Designing a nanobody against a hemerythrin-like protein

The target is the hemerythrin-like metal-binding protein from Rhodopseudomonas: MTIVWKASYEIDNGIVDADHKAIIAGINEIRGLLDQEITSAKLIETIRELRALALAHFGREEQLQELLFFANQETHHLEHVQLIAELDQVIDGLSTIADTLPSAARFRLKGFFHRWILGHILTSDLEMQPYLSGAKSPTEGSEV

The starting nanobody, numbered sequentially along its chain, is: EVQLVESGGGLVQAGGSLRLSCVASGITFNIPLMAWYRQPPGNERDWVATIGRHWSVLADSVKGRFTVSRDNAKNTLYLQMNSLEPEDTATYYCWDIVRDIWGQGTLVTVSS

All structures here, and all verdicts on whether a change strengthens, weakens or preserves binding, are computed rather than measured.

What happens if the binder's CDR2 trades a tryptophan for an arginine, W55R?

Result: Predicted binding is far weaker, and the starting design remains the baseline. W55 lies against the target's A22, A25, G26, E29 and L53 and hydrogen-bonds to its E49. With arginine, no reliable complex is predicted. The small alanines and glycine probably offer a shelf for a broad ring, which a flexible, charged side chain covers poorly.

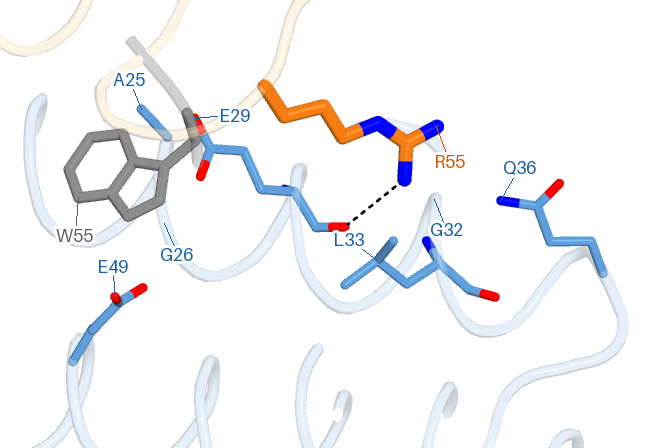
W55R near target A25, G26, E29 and E49, with the old side chain gray, the new one orange and target residues blue. Dashes in these pictures mark polar contacts in a single prediction; only those that persist from model to model count as bonds in the text.

What about removing a nearby CDR2 side chain altogether, with R53G?

Result: This is a large predicted gain, and the design becomes the baseline. R53 rests against the target's E45 and forms a salt bridge with it. Glycine gives up both contacts but keeps the backbone hydrogen bond to target E49, while binder I97 loses touch with target L53. These losses do not explain the gain. Perhaps the loop settles more easily without arginine; an exposed salt bridge is often worth little in water.

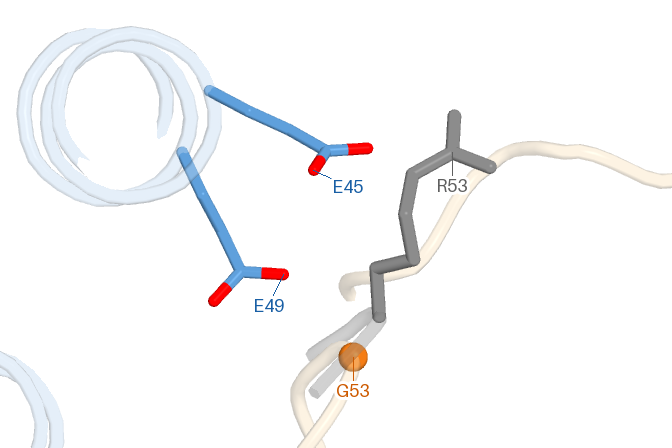
R53G beside target E45 and E49.

How does the neighboring position respond to one added methyl group, G52A?

Result: The design ranks far worse than the baseline and is dropped. G52 only grazes the target's E49, and the alanine version cannot be placed with confidence. The contacts leave the cause open, though a nonpolar methyl may be a poor neighbor for that carboxylate.

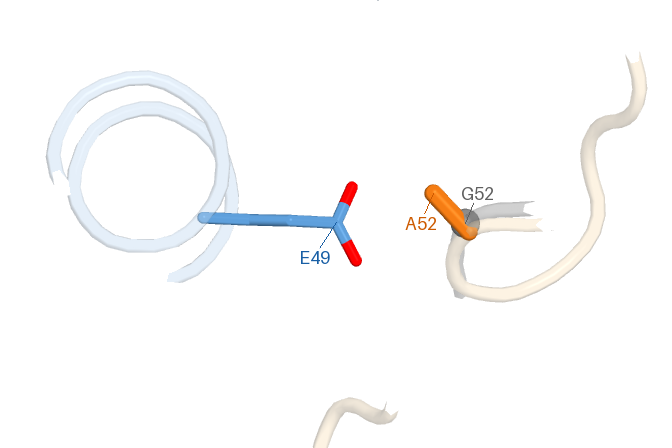
G52A laid onto the earlier design's pose, with target E49.

Does it matter if a CDR2 threonine becomes isoleucine, T50I?

Result: The change is expected to hurt badly, so threonine stays. T50 sits against the target's A22, whereas isoleucine yields no dependable binding arrangement. Both side chains branch close to the backbone, but isoleucine is larger and has no hydroxyl. Either difference could be responsible.

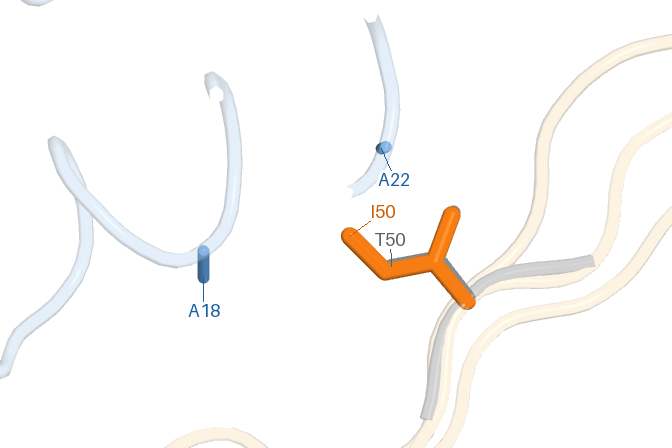
T50I overlaid on the earlier design's pose, with target A18 and A22.

Suppose two CDR2 rings are exchanged for other rings, H54F+W55Y. What follows?

Result: The pair scores far below the baseline and is discarded. In the baseline, H54 contacts the target's E29 and hydrogen-bonds to its K42, while W55 covers the patch around target A25 and G26. The new design has no convincing placement. Phenylalanine cannot make histidine's hydrogen bond, and tyrosine covers less surface than tryptophan, but the blame cannot be divided between them.

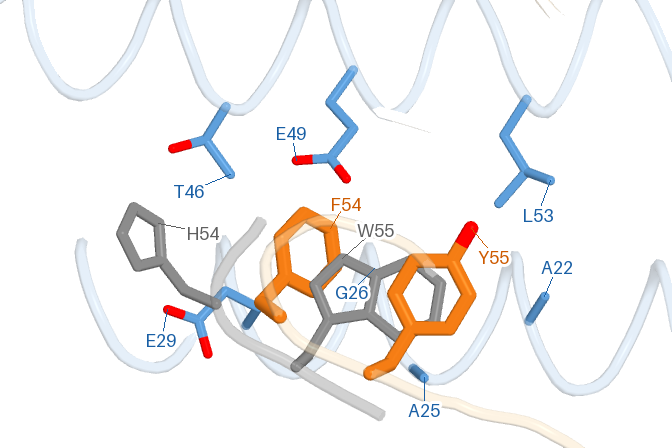
H54F+W55Y among target A22, A25, G26, E29, T46, E49 and L53.

What does P32Y do in the binder's CDR1?

Result: It brings a large predicted loss, and proline is retained. P32 just reaches the target's E49; with tyrosine, the modelled complex becomes uncertain. Proline may be holding the loop in shape, or there may be too little room for an aromatic ring.

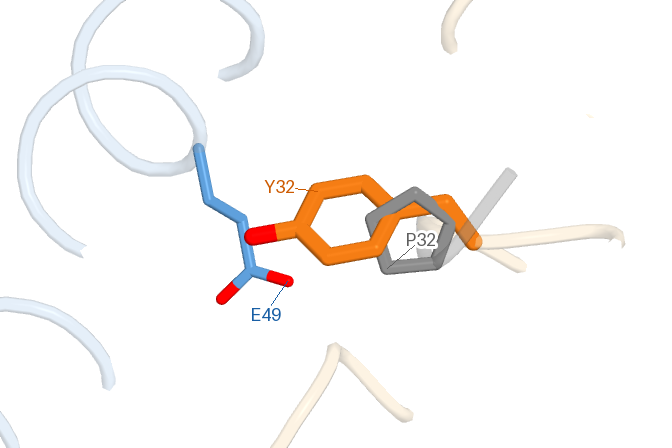
P32Y placed on the earlier design's pose, next to target E49.

Back at binder position 52, what would you expect from serine, G52S?

Result: Predicted binding is stronger, and the baseline now carries G52S+R53G. Serine forms a hydrogen bond to the target's E49, which glycine hardly reached. Binder H54 also gains contacts with target E45 and T46 and a backbone hydrogen bond to E49. In exchange, binder L33 loses its contact with E49, and binder W55 loses both its hydrogen bond to E49 and its packing against target A22. Since the smaller alanine fares so poorly, size alone cannot be the rule. The hydroxyl probably earns its place by giving the carboxylate a partner.

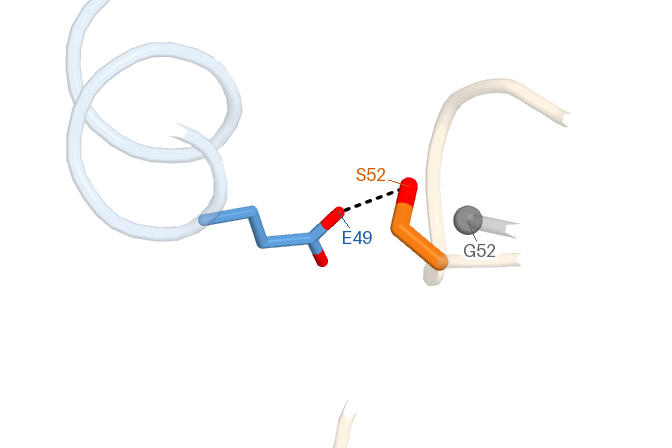
G52S beside target E49.

What if CDR3 loses a tryptophan at one position and gains one at another, W95Q+I97W?

Result: The design ranks far worse, and neither change is kept. In the baseline, W95 leans on the target's R60, while I97 touches target L53 and makes a backbone hydrogen bond to R60. With both replaced, the prediction settles on no trustworthy complex. The cause could be the missing ring at 95, the added bulk at 97, or both.

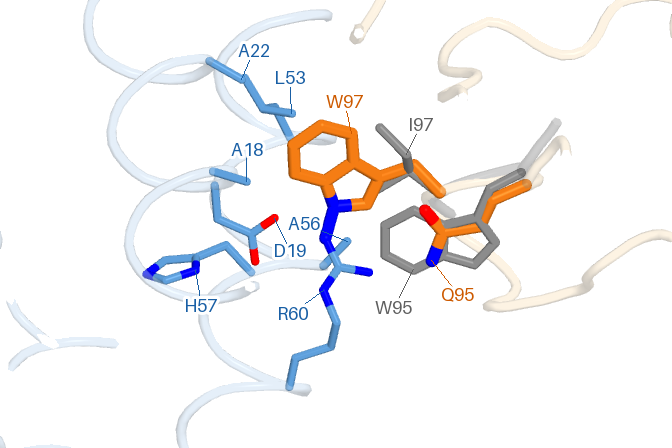
W95Q+I97W with target A18, D19, A22, L53, A56, H57 and R60.

How does the binder fare with G53N+D100E, one change in CDR2 and one in CDR3?

Result: The pair is expected to help, and both changes join S52 in the baseline. N53 keeps the backbone hydrogen bond to the target's E49, adds another hydrogen bond and packs against it. D100 has no lasting target contact, but glutamate, one carbon longer, reaches target R60 for packing and a salt bridge. Elsewhere, binder P32 gains contact with E49, binder H54 loses its hydrogen bonds to E49, and binder I97 leaves target L53. Both new side chains look chemically well matched, so neither can claim the gain alone.

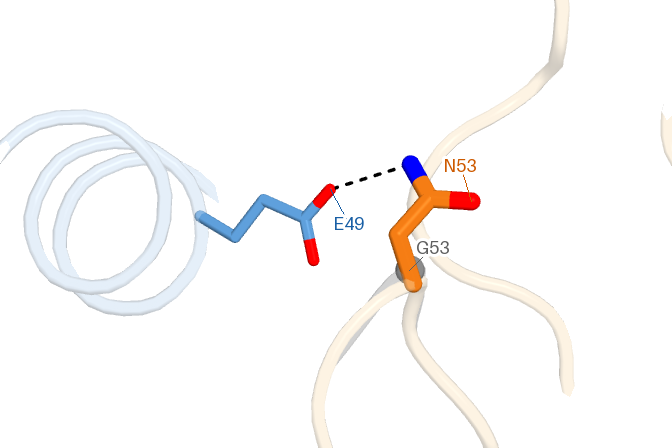
G53N beside target E49.

What comes of placing a large ring farther along CDR2, with V57W?

Result: Predicted binding is much weaker, so valine remains. V57 touches both A22 and A25 of the target, while tryptophan keeps only A25. A compact side chain seems to fit this stretch of helix more closely than a bulky one can.

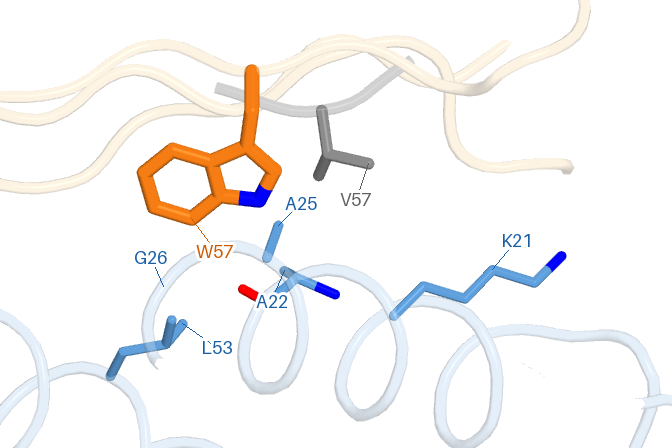
V57W near target K21, A22, A25, G26 and L53.

And what about a ring one position earlier in the binder, S56Y?

Result: The design scores about level with the baseline, which keeps serine. Both side chains merely brush the target's A25. The position appears to lie at the margin of the interface, where the ring finds little to engage.

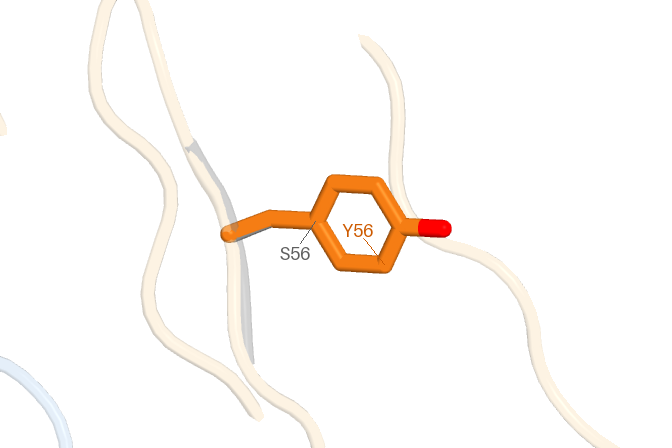
S56Y, with no target residue close enough to be drawn.

What is the effect of an acidic side chain in CDR3, W95D?

Result: This is a predicted loss, and the change is set aside. W95 lies against the target's I15 and R60, whereas aspartate makes no persistent contact, even with that positive arginine nearby. Binder I97 regains target L53, and binder P32 loses target E49. The position probably needs reach and a broad packing surface, which a short acid lacks.

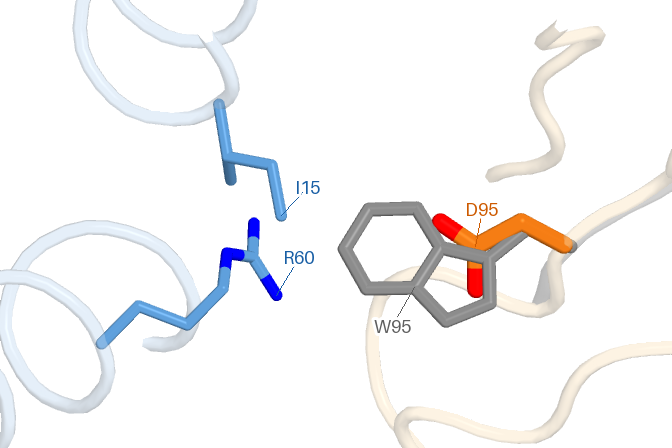
W95D with target I15 and R60.

How does asparagine compare with serine at binder position 52, in S52N?

Result: It ranks worse, and serine stays. Asparagine presses against the target's E49 without making serine's hydrogen bond, and binder P32 and N53 both lose their packing on that glutamate. Being polar is apparently not enough: the donor likely has to sit at a suitable distance without disturbing its neighbors.

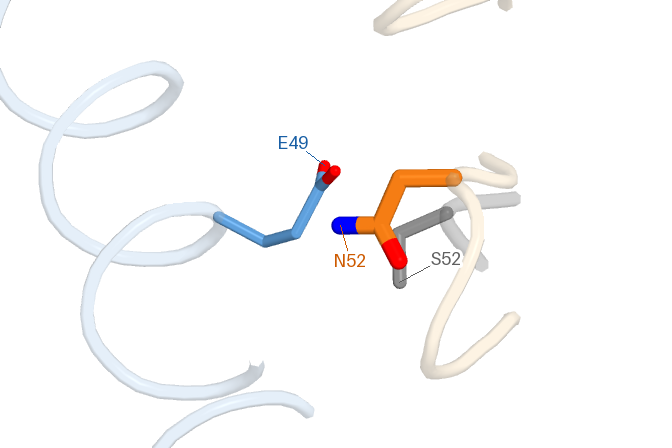
S52N beside target E49.

What happens when CDR1 and CDR2 change together, in L33H+V57L?

Result: The design scores far below the baseline and is not carried forward. L33 lies against the target's A52 and L53. Histidine keeps L53 but trades A52 for target E49, touching it and hydrogen-bonding to its backbone. At binder position 57, leucine meets target K21 in place of A22 and A25. Binder S52 also loses its hydrogen bond to E49 and binder W55 its contact with target T46, although binder I97 regains L53. Disrupted nonpolar packing and the lost serine bond may outweigh the new contacts, but neither change is tested alone.

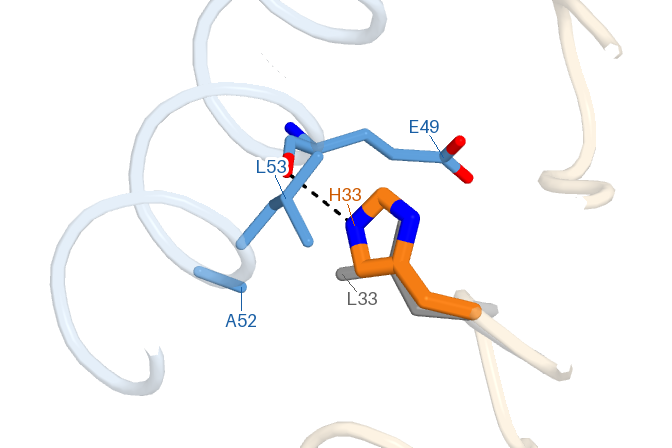
L33H with target E49, A52 and L53.

What does one extra carbon do in the binder's CDR3, with V98L?

Result: Predicted binding is essentially unchanged, and the baseline keeps valine. V98 skims the target's A52 and A56, while leucine makes firmer contact with A52. That small addition seems to count for little.

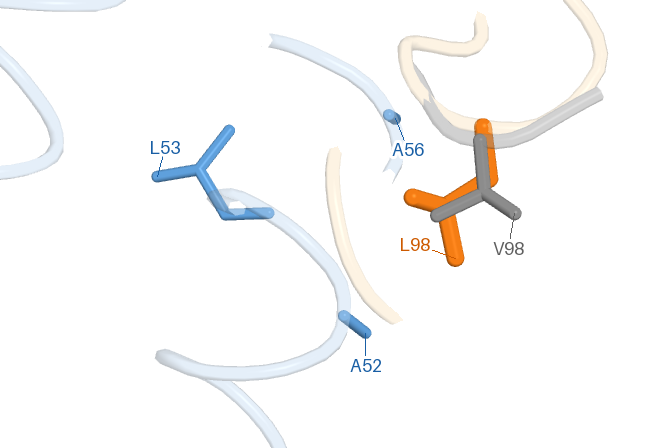
V98L near target A52, L53 and A56.

The best design overall carries G52S+R53N+D100E relative to the start and ranks far better than it. Its sequence is: EVQLVESGGGLVQAGGSLRLSCVASGITFNIPLMAWYRQPPGNERDWVATISNHWSVLADSVKGRFTVSRDNAKNTLYLQMNSLEPEDTATYYCWDIVREIWGQGTLVTVSS

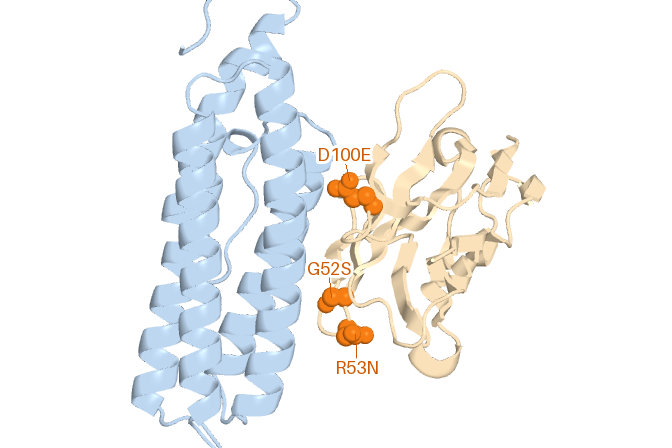
The whole final complex, with the target pale blue, the binder pale orange and the side chains that differ from the start as orange spheres.

So what does this target want from a binder? On its helical face, the predictions favor small, neutral hydrogen-bonding partners around target E49, supplied by the binder's S52 and N53. Beside them, binder H54 bonds to target K42, and the broad ring of binder W55 covers target A25 and G26. Around target R60, they favor a tryptophan at binder position 95, a backbone hydrogen bond from I97 and a glutamate at 100, although E100 is tested only together with N53.

Compact side chains suit the nonpolar patches, with binder L33 on target A52 and L53, T50 on target A22, and V57 on target A22 and A25. The framework's Y37 and W47 add modelled packing on target I15, A18 and K21, but are never varied.

The predictions argue against arginine at binder positions 53 and 55, alanine or asparagine at 52, aspartate at 95, and the bulkier replacements tried at 32, 50 and 57. The larger side chains tried at 56 and 98 make little difference. Overall, they favor preserving the existing packing and placing polar groups where they can reach the target's E49 and R60.